# Side-chain swaps in a minibinder against a peptidase

The starting design is an 88-residue helical minibinder, modelled with its second and third helices lying against a dipeptidyl aminopeptidase/acylaminoacyl-peptidase, or possibly one domain of it. Every structure and outcome here is a computed view of the interface, not a laboratory measurement.

Target: MNEDIELLGARLVDDRITGEYDSFKIREIFFIDVFQPKKNYFVPRFHTAVGVFTVLLTLESCKFAFPEFKQLDNGNLVNLKRIKMVTETNYAITAHFDNNAATCNVARAKRKYVEHLFQKKA

Starting design: GVKKLLRVLLPIIRRIKATGIAAIEAFIIEISLENALEEGEDDPSDPIAVAALRNVVFFFKQHPQLFEGLSEEEKEKVREAEEIVKNN

Co-folded model of the target and the binder:
Amino acid sequence: MNEDIELLGARLVDDRITGEYDSFKIREIFFIDVFQPKKNYFVPRFHTAVGVFTVLLTLESCKFAFPEFKQLDNGNLVNLKRIKMVTETNYAITAHFDNNAATCNVARAKRKYVEHLFQKKA
Amino acid sequence: GVKKLLRVLLPIIRRIKATGIAAIEAFIIEISLENALEEGEDDPSDPIAVAALRNVVFFFKQHPQLFEGLSEEEKEKVREAEEIVKNN
Repeated sequence: MNEDIELLGARLVDDRITGEYDSFKIREIFFIDVFQPKKNYFVPRFHTAVGVFTVLLTLESCKFAFPEFKQLDNGNLVNLKRIKMVTETNYAITAHFDNNAATCNVARAKRKYVEHLFQKKA
Repeated sequence: GVKKLLRVLLPIIRRIKATGIAAIEAFIIEISLENALEEGEDDPSDPIAVAALRNVVFFFKQHPQLFEGLSEEEKEKVREAEEIVKNN
């Protein structure tokens, strides 16, 4: 996929859709998860190097639009190339990204896709 | 209302998607337009509708050659979307 493609998103603050729009490139996406801006309406939340945005799609549509992203847990799509490191406790596997971005969960069944990234800063 | 404009823009975006040029972007905009028609209000201040219109305006600014290939009637619909976006 062309990672230089620019997408337009509405910036999010505390899961509120603001009136501030900005663009970001596909390569700047760390991961996509889901939030609920109104009753019975779930939209994707794009965690990127330049902020947190929504593009008003569905997570299923995002799977189609971003076929190189990997679902690592229910409710996420992850740009594996952007994972900085992965940590594991007895209770959770967590993917970490640059720029103090939010983290995302990795289901135990998906552990194999991120094994090379565990605790690379020992 | 704003939904009348969304219904005119959707087939324009679908035609562009079918050419394969900028198909991923066109797909995202197609979904945004469909979502606004299904979930949004028929009101130019509706944030779901405005977001779909912003995506259309952004797309044609990123691809001026695709905009120039539109008929004059189609160009006027994109300009109408831009005016709504500017005012909301």

On binder helix 2, E25 meets target I5, while F27, I28 and I31 cover a patch around target L57, S61, F64 and A65. Farther along, binder N35 and E39 reach target Y41. Helix 3 runs from I48, beside target Y41 and L56, to F58, which rests on the target's strands. Each candidate makes one swap in the running best, initially this starting design, and is compared with it.

## 1. N35I

Binder N35, on helix 2, hydrogen-bonds to target Y41. Is binding preserved in the N35I variant?

Prediction: No, it is greatly reduced. The model cannot place this candidate reliably. Isoleucine's side chain cannot make the hydrogen bond, which the starting interface may depend on.

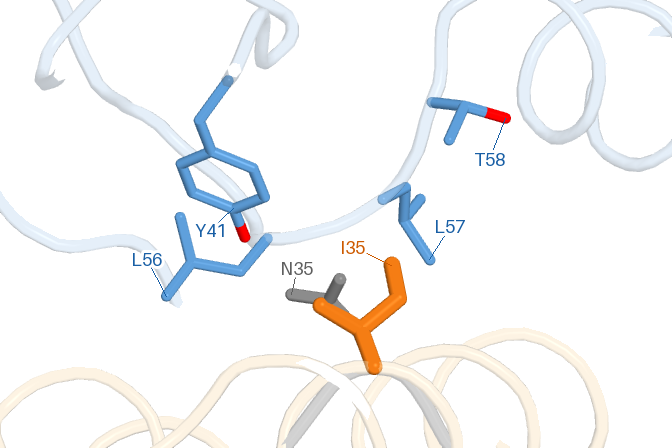
N35I overlaid on the earlier pose, with the old side chain gray, the new one orange, and target Y41, L56, L57 and T58 blue. These views use one predicted model apiece and draw its polar contacts as dashes; the text counts only contacts that most of the models share.

## 2. S71T

Binder S71 sits in a loop, without lasting contact with the target. Can S71T be regarded as beneficial?

Prediction: No, it is inconsequential. Threonine also stays off the target, which probably explains the tie. Binder S32 gains a hydrogen bond to the backbone of target L56, but the swap is not kept.

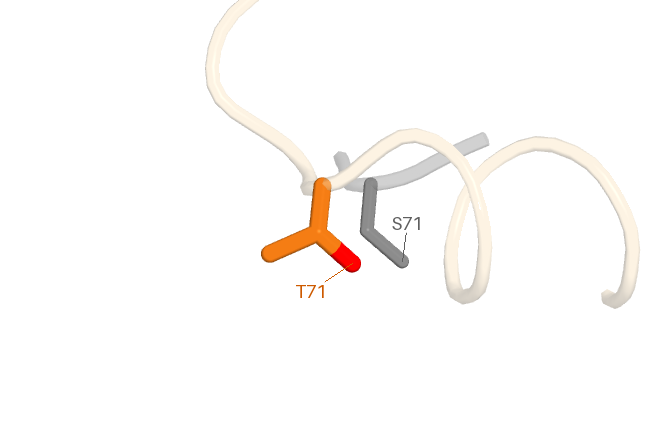
S71T, with no target residue near enough to draw.

## 3. I48K

Binder I48, on helix 3, rests against target Y41 and L56. Does I48K leave binding increased, decreased or unchanged?

Prediction: Sharply decreased. No dependable binding arrangement emerges. Lysine's charge is costly to shield from water and probably suits this aromatic and aliphatic patch poorly.

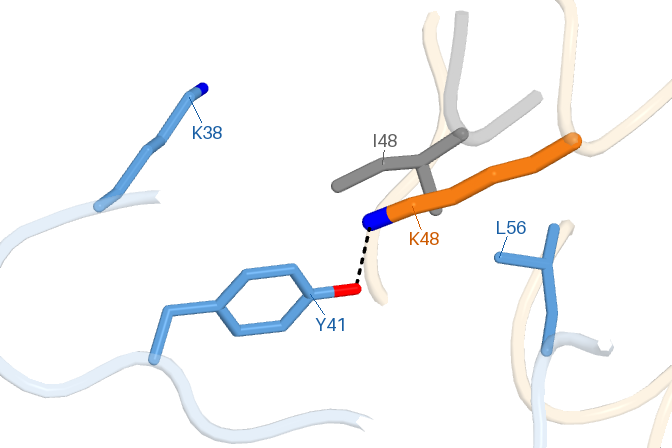
I48K near target K38, Y41 and L56.

## 4. F27L

Binder F27, on helix 2, lies across the target's helical residues S61, F64 and A65. How does F27L affect the thermodynamic favourability of binding?

Prediction: It goes down steeply. The binder's position becomes uncertain. Leucine is still hydrophobic, so the starting design may need the broad, flat surface of the ring.

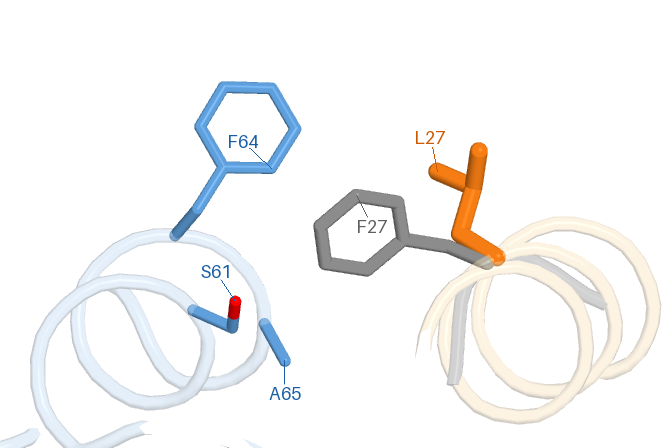
F27L overlaid on the earlier pose, beside target S61, F64 and A65.

## 5. F27I

Isoleucine now replaces the same binder ring, which touches target S61, F64 and A65. Does F27I strengthen the binder's hold?

Prediction: No, binding gets weaker. Of those partners, I27 keeps only F64, suggesting that it covers the patch less well. Elsewhere, binder I28 gains target F66, and binder I48 loses target L56.

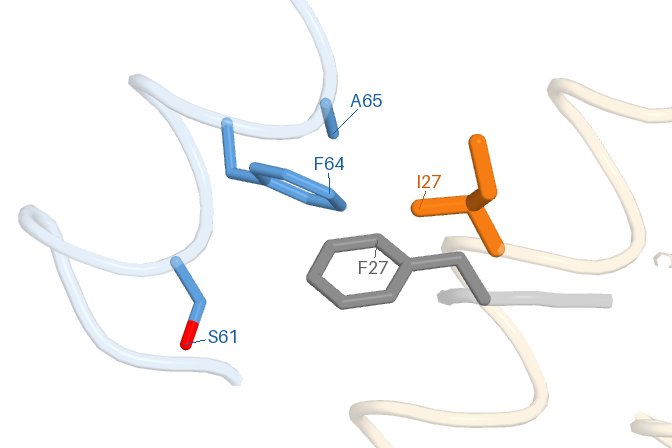
F27I beside target S61, F64 and A65.

## 6. E25L

Binder E25, on helix 2, leans on I5 in a target loop. Which word fits binding with E25L: stronger or weaker?

Prediction: Weaker, by a wide margin. The model finds no convincing placement. Leucine would seem a natural neighbour for isoleucine, so the original contact does not explain the loss.

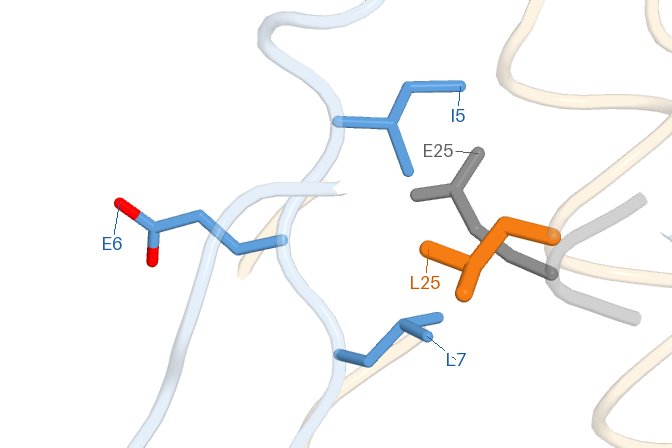
E25L near target I5, E6 and L7.

## 7. N55S

Binder N55, on helix 3, only grazes target L8. Does binding survive N55S intact?

Prediction: No, it falls substantially. The complex has no well-defined arrangement. Serine is polar but shorter, so asparagine's reach or amide group may matter more than its faint contact suggests.

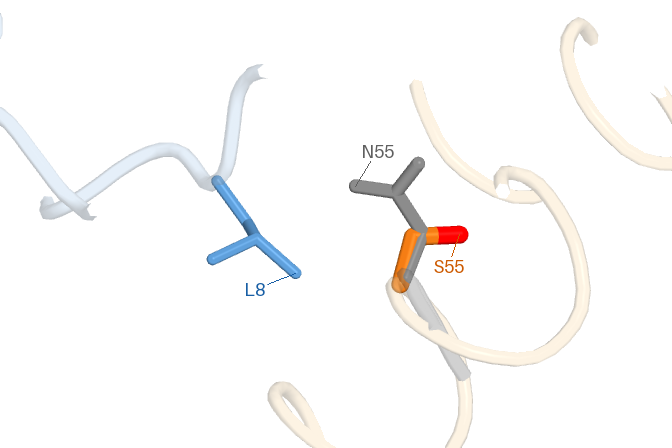
N55S overlaid on the earlier pose, near target L8.

## 8. N55I

Here binder N55, with its light touch on target L8, becomes hydrophobic. Is N55I beneficial for engaging the target?

Prediction: No, it is strongly detrimental. Again the placement is unreliable. With both a small polar and a greasy replacement faring badly, something specific to asparagine seems useful, though the contacts do not reveal what.

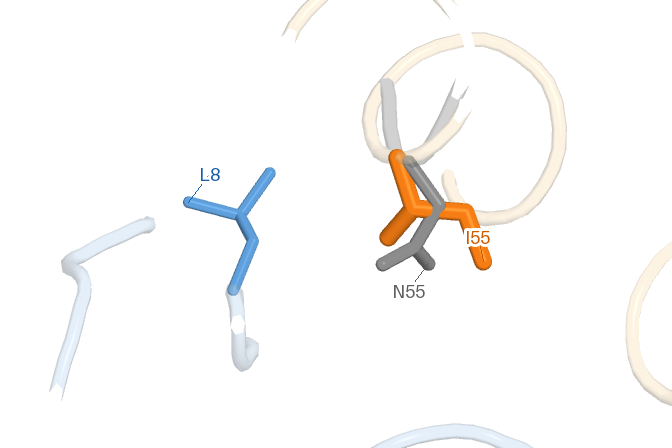
N55I overlaid on the earlier pose, near target L8.

## 9. I48A

Alanine trims binder I48, the neighbour of target Y41 and L56, to a methyl group. With I48A, is binding increased, decreased or unchanged?

Prediction: Greatly decreased. The model cannot settle the binder on the target. Together with I48K, this suggests that the position needs substantial nonpolar bulk.

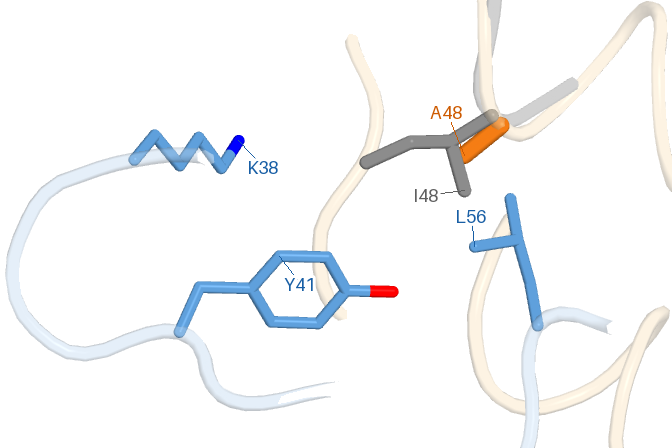
I48A overlaid on the earlier pose, near target K38, Y41 and L56.

## 10. I48M

Methionine puts a flexible, unbranched chain where binder I48 meets target Y41 and L56. What does I48M do to the favourability of binding?

Prediction: It is essentially unaffected. M48 touches target L56 but not Y41, and binder S32 gains a hydrogen bond to that leucine's backbone. A sizeable hydrophobic chain appears sufficient. The starting design remains the running best.

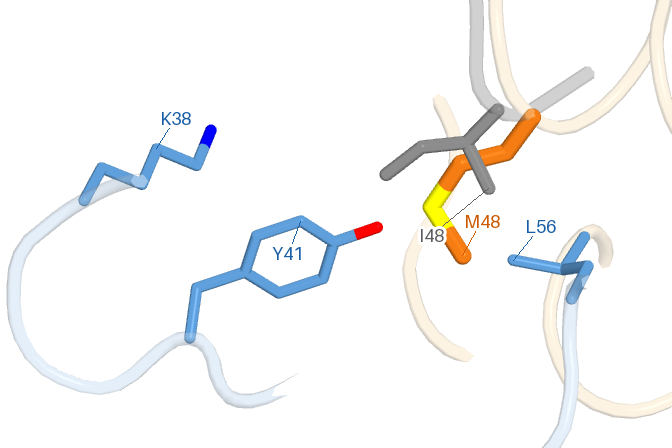
I48M near target K38, Y41 and L56.

## 11. F27V

Valine shortens binder F27 where it spans target S61, F64 and A65. Does F27V tighten the binder's grip?

Prediction: No, the grip weakens. V27 merely brushes target F64, and binder I48 loses target L56. The missing ring is a likely cause, although size alone cannot explain why leucine fares worse than valine.

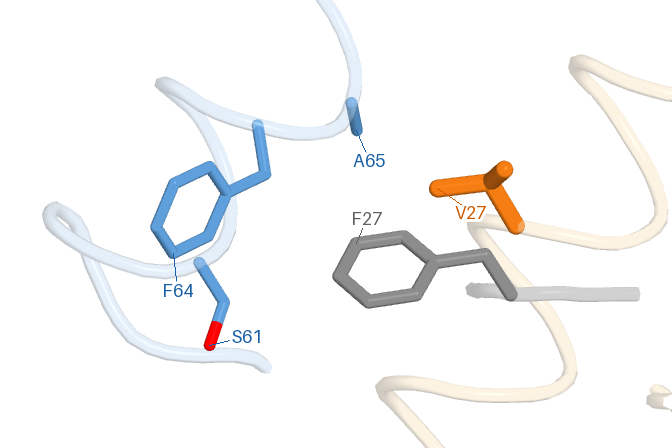
F27V beside target S61, F64 and A65.

## 12. I24R

Binder I24, on helix 2, makes only glancing contact with target I5 and A65. Is binding stronger or weaker with I24R?

Prediction: Stronger. R24 lies against target M1, I5 and I26, hydrogen-bonds to the backbone of target A65, and forms a salt bridge with target E68. Its long chain probably delivers a positive tip to polar partners that isoleucine cannot use. I24R joins the running best.

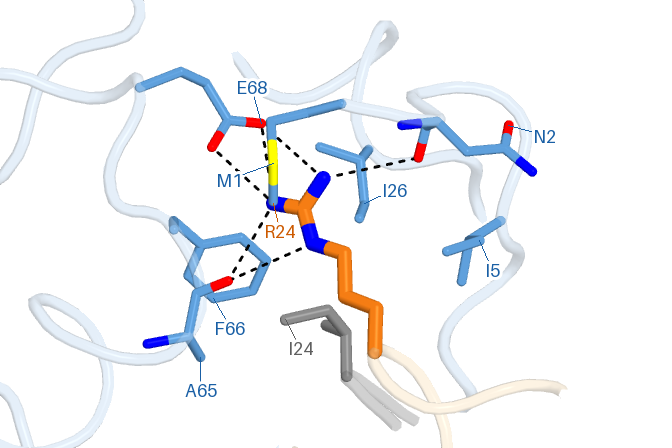
I24R among target M1, N2, I5, I26, A65, F66 and E68.

## 13. F27L with R24 present

In the new running best, binder F27 contacts target F64 and A65. Is binding preserved with F27L here?

Prediction: Yes, essentially preserved. L27 only skims target F64, yet the heavy penalty of candidate 4 is absent. Binder R24 may anchor this end of the helix enough to compensate. The running best keeps F27.

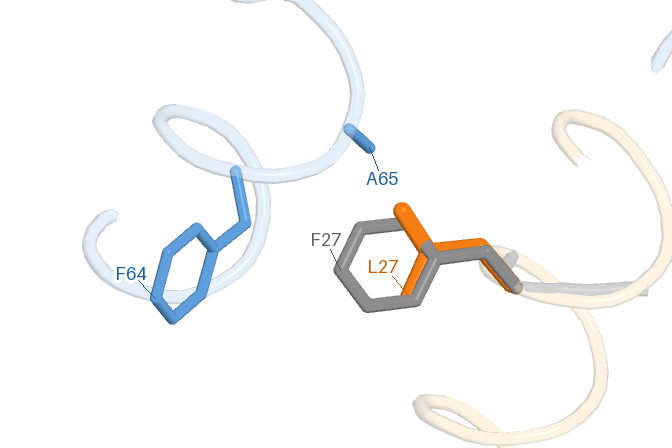
F27L beside target F64 and A65.

## 14. F58L

Binder F58, on helix 3, sits on the target's strand residues E6, L8 and S23. Can F58L be counted as beneficial?

Prediction: No, it is highly detrimental. No trustworthy complex emerges, even with binder R24 present. Leucine probably cannot cover the strand surface as a flat ring does.

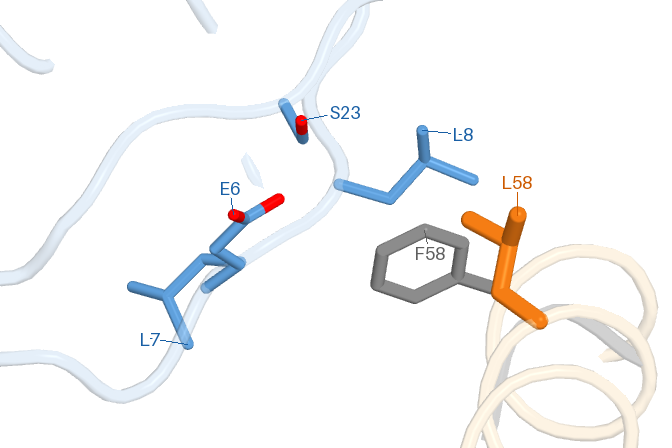
F58L overlaid on the earlier pose, near target E6, L7, L8 and S23.

## 15. I31V

Binder I31, on helix 2, nestles against target L57 and S61. Does I31V increase binding, decrease it or leave it unchanged?

Prediction: It increases greatly. V31 keeps both partners, binder F27 regains target S61, and binder R24 loses target I5 and I26. Removing one carbon may let the helix seat more comfortably, though the contacts hardly account for so large a gain. I31V is carried forward with I24R.

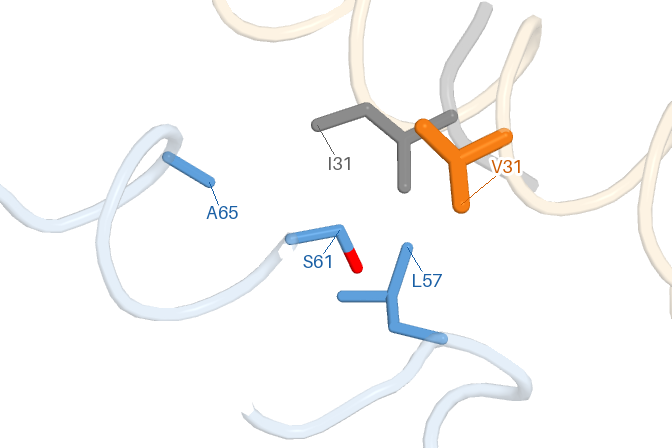
I31V beside target L57, S61 and A65.

## 16. F27W

Binder F27 once more spans target S61, F64 and A65. How does the larger ring of F27W affect the favourability of binding?

Prediction: It drops sharply. W27 retains target F64 and A65 but not S61. Binder I28 loses target L57, and binder N35 and E39 both lose target Y41. The extra bulk may lever helix 2 out of position.

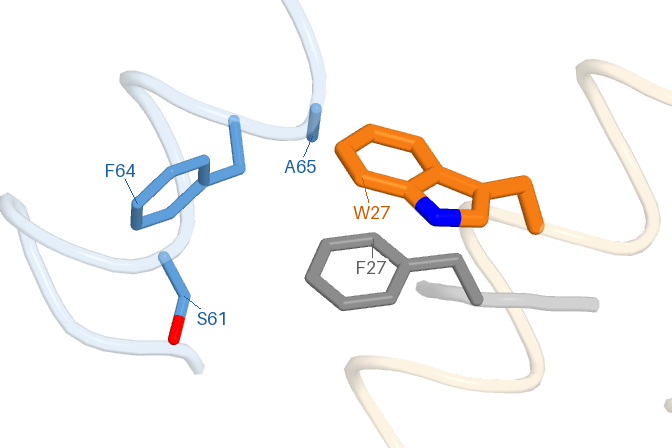
F27W beside target S61, F64 and A65.

## 17. E25Y

Binder E25 still rests on target I5. Does E25Y strengthen the hold on the target?

Prediction: No, it becomes much weaker. Y25 contacts target L7 instead, binder R24 regains target I26, and binder I48 loses target L56. Since leucine also fares badly here, glutamate's charge or slender shape may matter, though no salt bridge to the target appears.

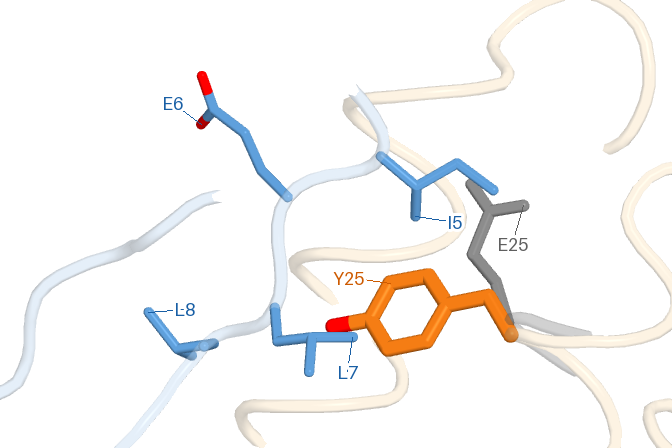
E25Y near target I5, E6, L7 and L8.

## 18. N35I with R24 and V31 present

Binder N35 hydrogen-bonds to target Y41, as it does in the starting design. Which describes binding with N35I here: stronger or weaker?

Prediction: Stronger. I35 settles against target L56 and L57, while binder E39 and I48 lose target Y41 and binder A51 loses target Y21. Unlike in candidate 1, the two earlier swaps may hold the helix where hydrophobic packing repays the lost hydrogen bond. N35I is kept.

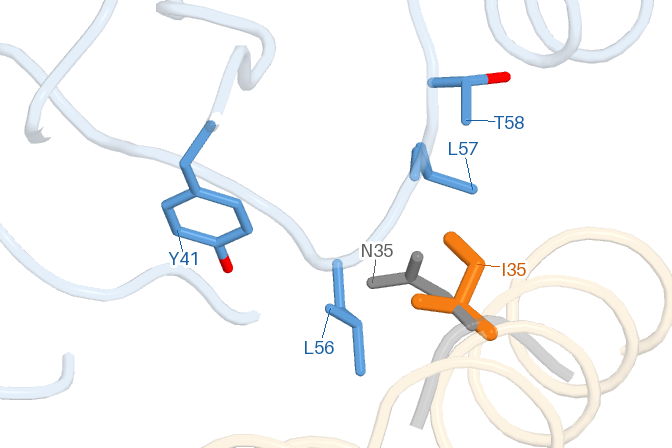
N35I beside target Y41, L56, L57 and T58.

## 19. F58L with R24, V31 and I35 present

Binder F58 now covers target E6, L7, L8 and S23. Is binding preserved with F58L in this setting?

Prediction: No, it is much reduced. L58 scarcely reaches target E6 and L8. New contacts from binder A51 to target Y21 and binder R54 to target L8 apparently cannot replace the ring's coverage.

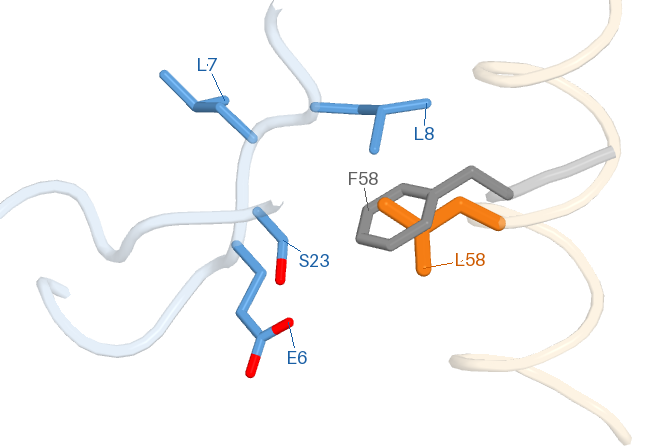
F58L near target E6, L7, L8 and S23.

## What this target wants from a binder

The overall best is I24R/I31V/N35I, predicted to bind far better than the start, with a confidently modelled interface.

Final design: GVKKLLRVLLPIIRRIKATGIAAREAFIIEVSLEIALEEGEDDPSDPIAVAALRNVVFFFKQHPQLFEGLSEEEKEKVREAEEIVKNN

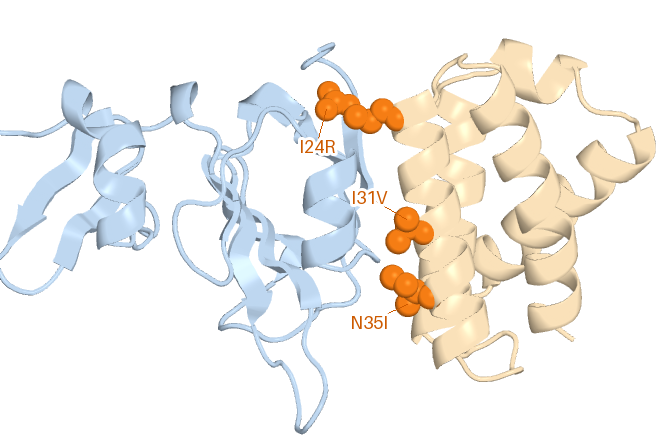
The final complex, with the target pale blue, the binder pale orange and the I24R/I31V/N35I side chains as orange spheres.

On binder helix 2, the predictions favour arginine at 24, which in the final complex touches target M1, pairs with target E68 and hydrogen-bonds to the backbones of target N2 and A65. A closely fitted hydrophobic face follows: binder F27, I28, a compact V31 and I35 cover target L56, L57, S61, F64 and A65, while binder S32 hydrogen-bonds to the backbone of target L56. Context matters, since isoleucine at 35 is favoured with R24 and V31 present but strongly disfavoured in the starting design.

On helix 3, the predictions favour isoleucine or methionine at 48 against target L56, and phenylalanine at 58 across the target's strands, with binder R54 resting on target Y21. They argue against lysine or alanine at 48, leucine at 58 and tryptophan at 27, where smaller aliphatic chains at best break even. Binder E25 and N55 look best left alone: their contacts are modest, yet every replacement tried is predicted to bind far worse.